Client: The target is a Bacillota protein annotated "Transcriptional regulatory protein, C terminal", possibly a single domain of it: MKSNLGIKIDYDSHSVYIDGISIDLTPKEFELLYYFVENEGKILSREQILNRVWGYEYLGSPRTVDTHIYRLRIKLGNKADYINAVWGLGYKFEIKK

The starting nanobody, numbered sequentially along its chain, is: QVQLQESGGGLVQPGGSLRLSCAASGSVSSSDFMGWYRQAPGKQREPVAISFSESDTFYAEPVKGRFTISRDNAQNKVYLQMNSLKPEDTAVYYCWLYIYATGSDSWGQGTQVTVSS

Consultant: Every structure and every verdict on binding here is predicted rather than measured.

Client: What does F52K do to the nanobody?

Consultant: It ranks far worse than the starting design, our reference. In CDR2, Phe52 lies against the target's Thr67, Tyr70 and Arg71 and makes a backbone hydrogen bond to Arg63. Lysine leaves no reliable pose, plausibly because it trades a flat ring for positive charge beside arginines.

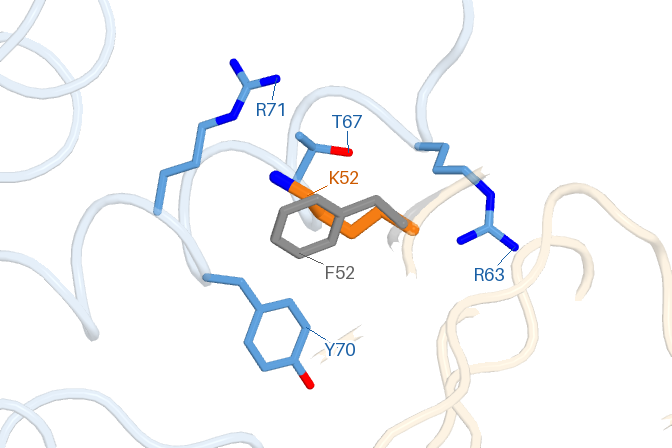
F52K near target Arg63, Thr67, Tyr70 and Arg71, with the old side chain gray, the new one orange and target residues blue. The close-ups each come from a single predicted structure, whose polar contacts are dashed; some don't hold up in repeat predictions, and the text doesn't count them.

Client: And F33Y, in CDR1?

Consultant: It ranks about level, so the reference stays. Phe33 rests against target Arg63, Asp66, Thr67 and Tyr70, whereas tyrosine meets Arg71 in a shifted pose. The binder loses hydrogen bonds to Arg63 but gains contacts with Ile74 and Lys75, which may compensate.

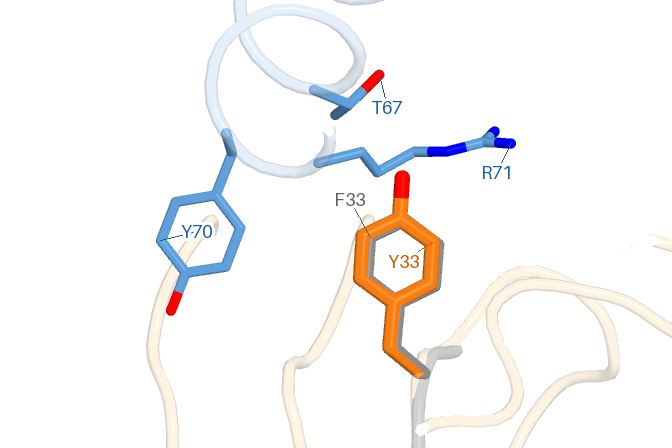
F33Y near target Thr67, Tyr70 and Arg71, with the old binder laid onto the new pose.

Client: What about F33W with F58E?

Consultant: The pair is computed to be unfavorable, and its placement is uncertain. Tryptophan may crowd Phe33's site, or glutamate may be a poor substitute for CDR2's Phe58 against the target's nonpolar Ile74.

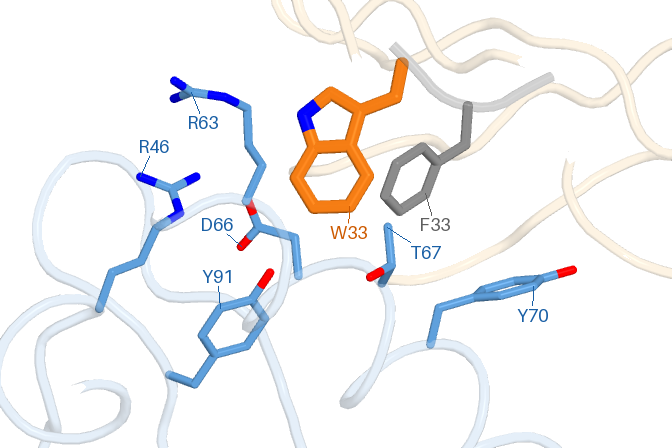
F33W near target Arg63, Asp66, Thr67 and Tyr70.

Client: How do F52Y and W96K fare together?

Consultant: They come out far behind in the prediction, without a dependable pose. Binder Phe52 and CDR3's Trp96 both touch target Tyr70, so disturbing its aromatic surroundings may be costly, though neither swap is isolated.

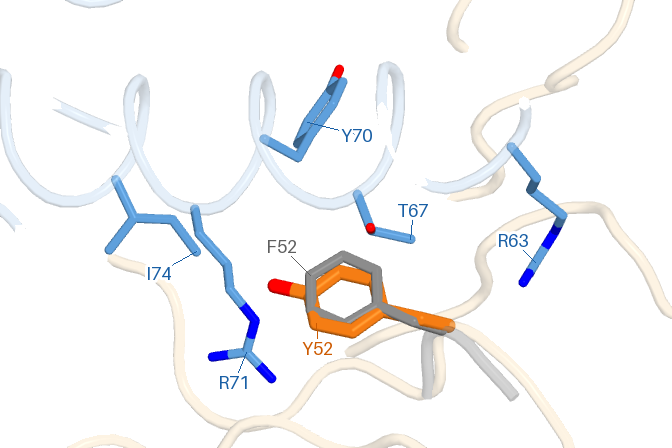
F52Y near target Thr67, Tyr70 and Arg71, with the variant laid onto the earlier pose.

Client: Take S31K with G103D.

Consultant: This variant ranks much worse and cannot be placed reliably. CDR1's Ser31 makes a backbone hydrogen bond to target Arg63, which might repel lysine. CDR3's Gly103 skims target Arg46 and Ala85, where aspartate might fit poorly.

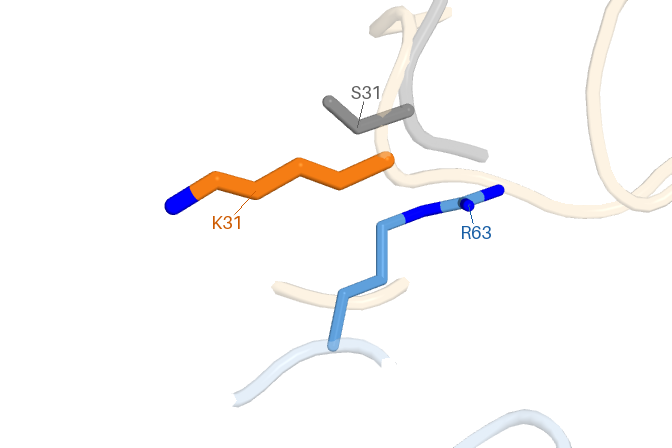
S31K near target Arg63, with the variant laid onto the earlier pose.

Client: What happens with F52L?

Consultant: It is computed to be strongly unfavorable, with no trustworthy pose. Leucine is nonpolar but lacks the flat face that Phe52 presents to target Thr67, Tyr70 and Arg71, suggesting that shape matters too.

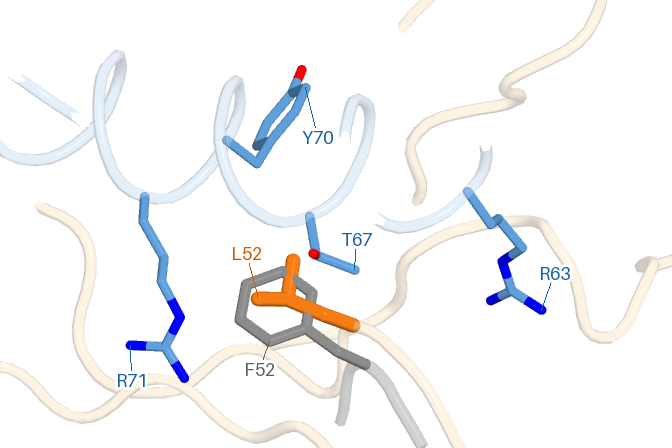
F52L near target Arg63, Thr67, Tyr70 and Arg71.

Client: And S31L with D105P?

Consultant: They come out roughly even with the reference and are not kept. Leu31 retains the backbone bond to target Arg63 and adds packing there, while Pro105 gives up Asp105's faint contact with target Tyr70. Perhaps offsetting that packing, binder Tyr98 loses hydrogen bonds to target Asp66 and Tyr91, and binder Tyr100 its bond to Arg46.

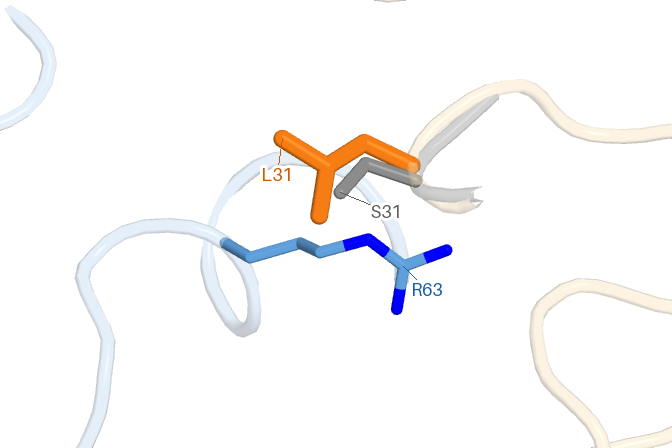
S31L near target Arg63.

Client: How about F52H?

Consultant: It ranks far worse, and the pose is unresolved. Histidine is aromatic but smaller and more polar. Together with lysine and leucine, it suggests that the target patch around Tyr70 prefers a broad, nonpolar ring.

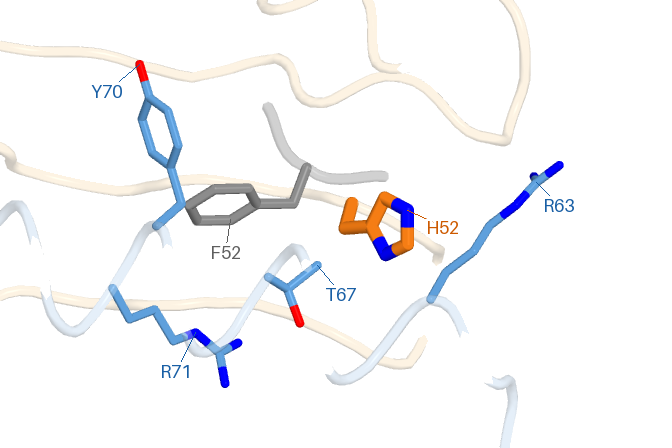
F52H near target Arg63, Thr67, Tyr70 and Arg71.

Client: What does D105Y do?

Consultant: It comes out far behind in the prediction, with no credible placement. CDR3's Asp105 only grazes target Tyr70, so its contacts don't explain a drop this large.

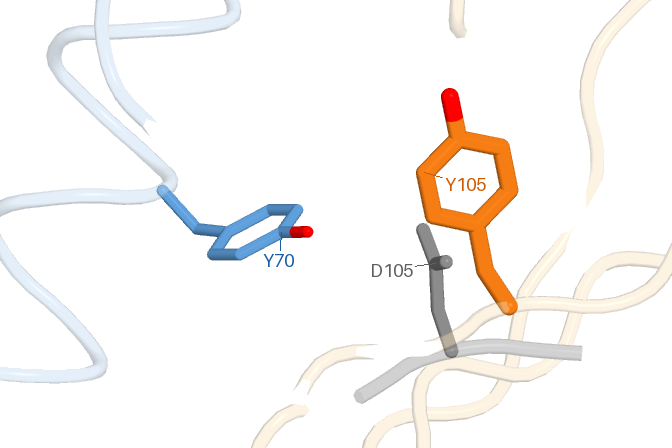
D105Y near target Tyr70.

Client: What about F58M with I99Y?

Consultant: This variant ranks far better and becomes the reference. Where Phe58 met target Ile74, Met58 also reaches Arg71 and Lys75, its flexible chain perhaps suiting their aliphatic stems. Binder Tyr37 gains a hydrogen bond to target Arg73, Pro47 reaches target Ala80 and Ile50 meets target Tyr70, while Phe33 leaves Arg63. Position 99 has no lasting target contact before or after, but could shape CDR3, so neither swap gets sole credit.

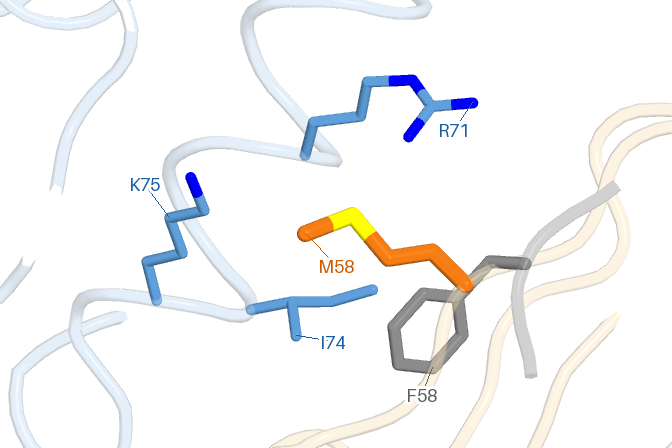
F58M near target Arg71, Ile74 and Lys75.

Client: And M58R with Y59F?

Consultant: They are computed to be strongly unfavorable, leaving the pose in doubt. Arginine would put positive charge where Met58 lies against target Arg71 and Lys75. Repulsion is plausible, but binder Tyr59, which brushes target Ile74, also loses its hydroxyl.

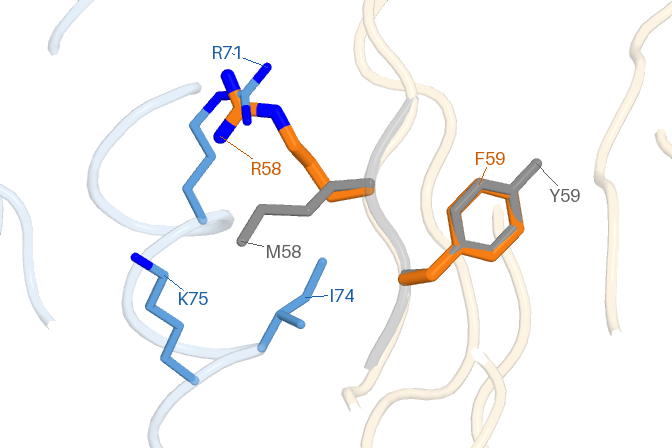
M58R and Y59F near target Arg71, Ile74 and Lys75, with the variant laid onto the earlier pose.

Client: How does G103S fare?

Consultant: It comes out ahead in the prediction and is carried forward. Gly103 has only glancing contact with target Ala85 and Trp87. Serine hydrogen-bonds to target Arg46, apparently giving CDR3 another anchor with little added bulk.

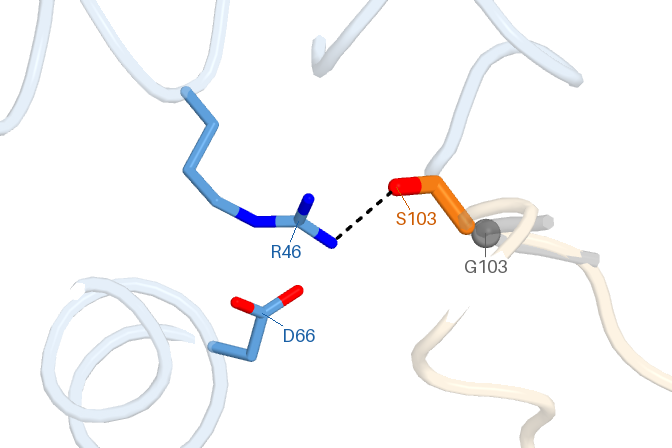
G103S near target Arg46 and Asp66.

Client: Take Y98G with S103A.

Consultant: That pair ranks much worse. Binder Tyr98 lies against target Asp66 and Tyr70 and hydrogen-bonds to Asp66 and Tyr91; glycine keeps none of this. Ala103 touches target Ala85 but loses the Arg46 bond, and binder Tyr100 loses its Arg46 packing and its bond to Arg63's backbone. Both swaps may contribute.

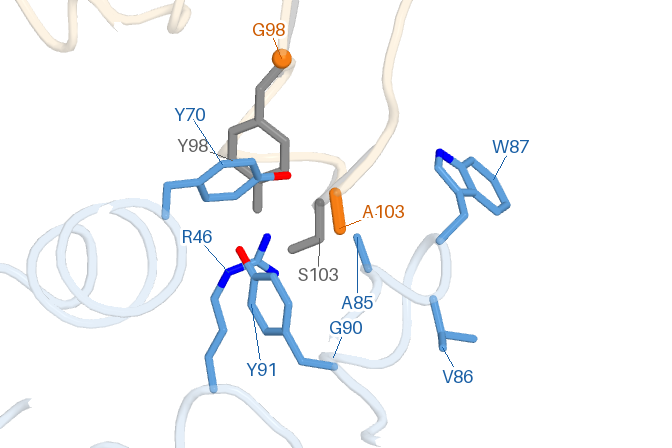
S103A and Y98G near target Arg46, Tyr70, Ala85 and Tyr91.

Client: What about S103T?

Consultant: It is computed to be favorable and becomes the reference. Threonine exchanges serine's Arg46 bond for hydrogen bonds to the backbone of target Val86 and Gly88. Its branched side chain may hold the hydroxyl more steadily against that strand and loop.

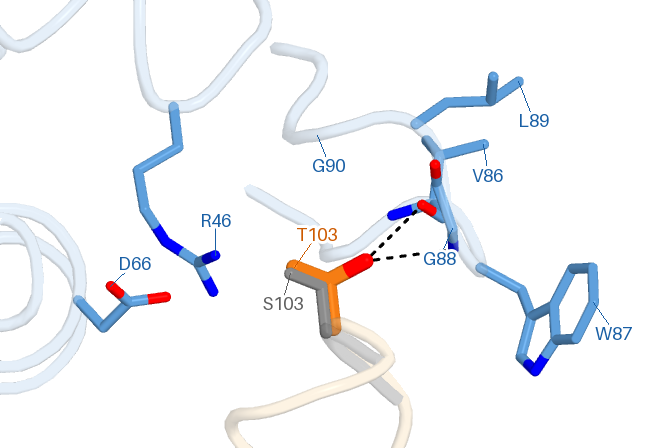
S103T near target Arg46, Val86, Trp87 and Gly88.

Client: And I50L, in CDR2?

Consultant: It ranks worse. Both side chains touch target Tyr70 and Ile74, so the contacts don't explain it; isoleucine's branching may simply fit better.

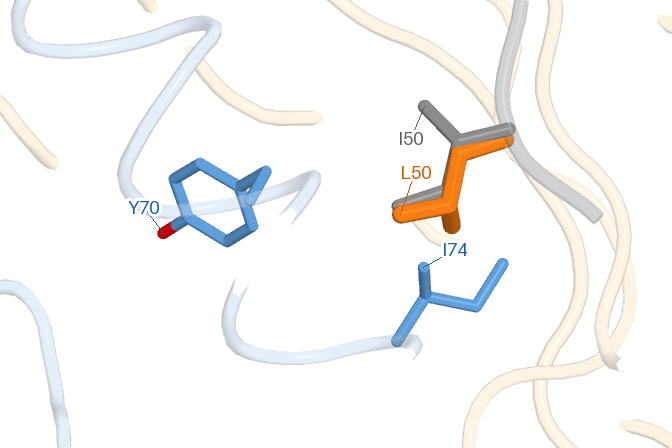
I50L near target Tyr70 and Ile74.

Client: How do Y100W and T102L fare?

Consultant: They come out behind in the prediction. Trp100 keeps Tyr100's backbone bond to target Arg46 and its packing with Arg46, Arg63 and Asp66, but hydrogen-bonds to Asp66 instead of Arg63's backbone. Leu102 preserves the main-chain bond with target Gly88. Binder Thr103 abandons its Val86 and Gly88 bonds for contacts with target Arg46, Gly90 and Tyr91, possibly a poorer arrangement.

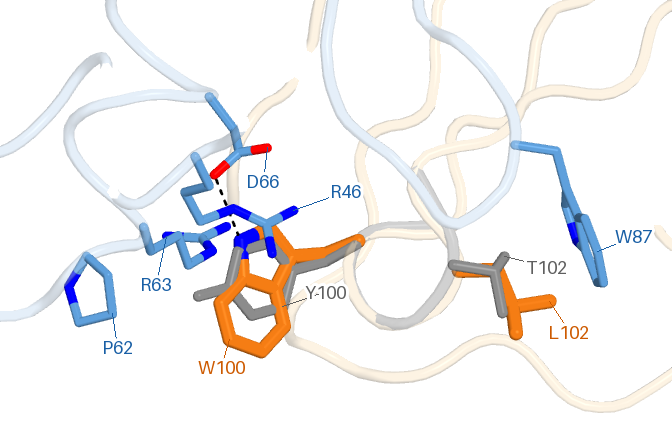
Y100W and T102L near target Arg46, Arg63, Asp66 and Trp87.

Client: What about S31K with Y98W?

Consultant: The combination ranks far worse. Lys31 loses the bond to target Arg63 and hardly reaches it. Trp98 still meets target Tyr70 but lacks tyrosine's hydrogen bonds to Asp66 and Tyr91, and binder Tyr100 releases Arg63's backbone. Any of these losses could matter.

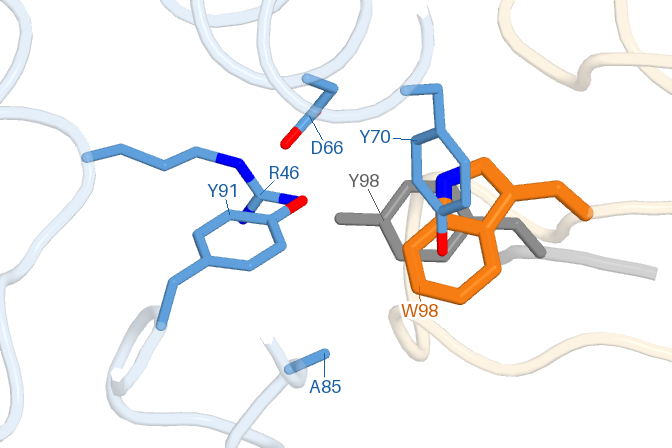
Y98W near target Asp66, Tyr70 and Tyr91.

Client: And Y98R?

Consultant: It is computed to be strongly unfavorable. Arg98 forms a salt bridge with target Asp66, hydrogen-bonds to Tyr70 and Tyr91, and still lies against Tyr70; binder Arg45 also pairs with target Asp81. However, Arg98 sits near the target's like-charged Arg46, and binder Tyr100 loses its bond to Arg63's backbone. Those costs seem to outweigh the new salt bridges.

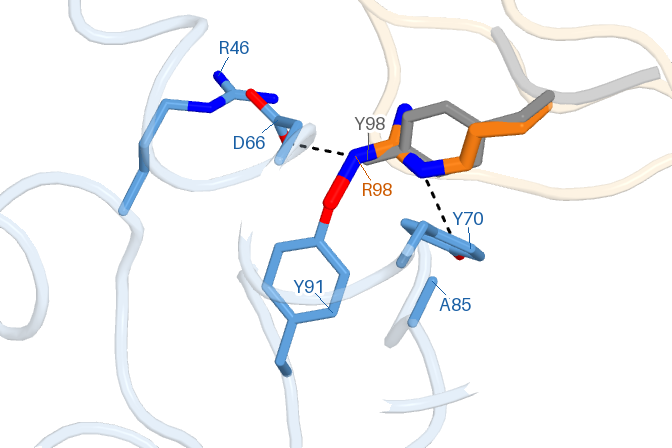
Y98R near target Arg46, Asp66, Tyr70 and Tyr91.

Client: Which design is best overall?

Consultant: The one carrying F58M, I99Y and G103T ranks far better than the start, with a confidently predicted interface: QVQLQESGGGLVQPGGSLRLSCAASGSVSSSDFMGWYRQAPGKQREPVAISFSESDTMYAEPVKGRFTISRDNAQNKVYLQMNSLKPEDTAVYYCWLYYYATTSDSWGQGTQVTVSS

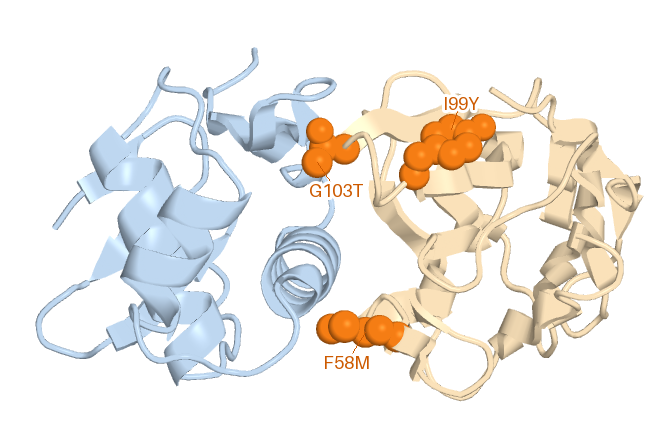
The final complex, with the target pale blue, the binder pale orange and side chains that differ from the start as orange spheres.

Client: What does this target want from a binder?

Consultant: The predictions favor aromatic cover around Tyr70 on the target's helix, supplied by binder Phe33, Phe52, Trp96 and Tyr98. Position 52 does best with phenylalanine, and 98 with tyrosine, whose hydroxyl can serve target Asp66 and Tyr91. Around target Ile74, they favor nonpolar Ile50 and Met58, the latter adopted together with Tyr99. Binder Asp56 pairs with target Arg71, and Tyr37 with Arg73.

In CDR3, they favor keeping Tyr100 against target Arg46, Arg63 and Asp66, and a small hydroxyl side chain at 103, preferably threonine bonded to the target's backbone.

They disfavor leucine at 50, tyrosine at 105 and positive charge near the target's arginines, most clearly at binder positions 52 and 98, even when that charge brings a salt bridge.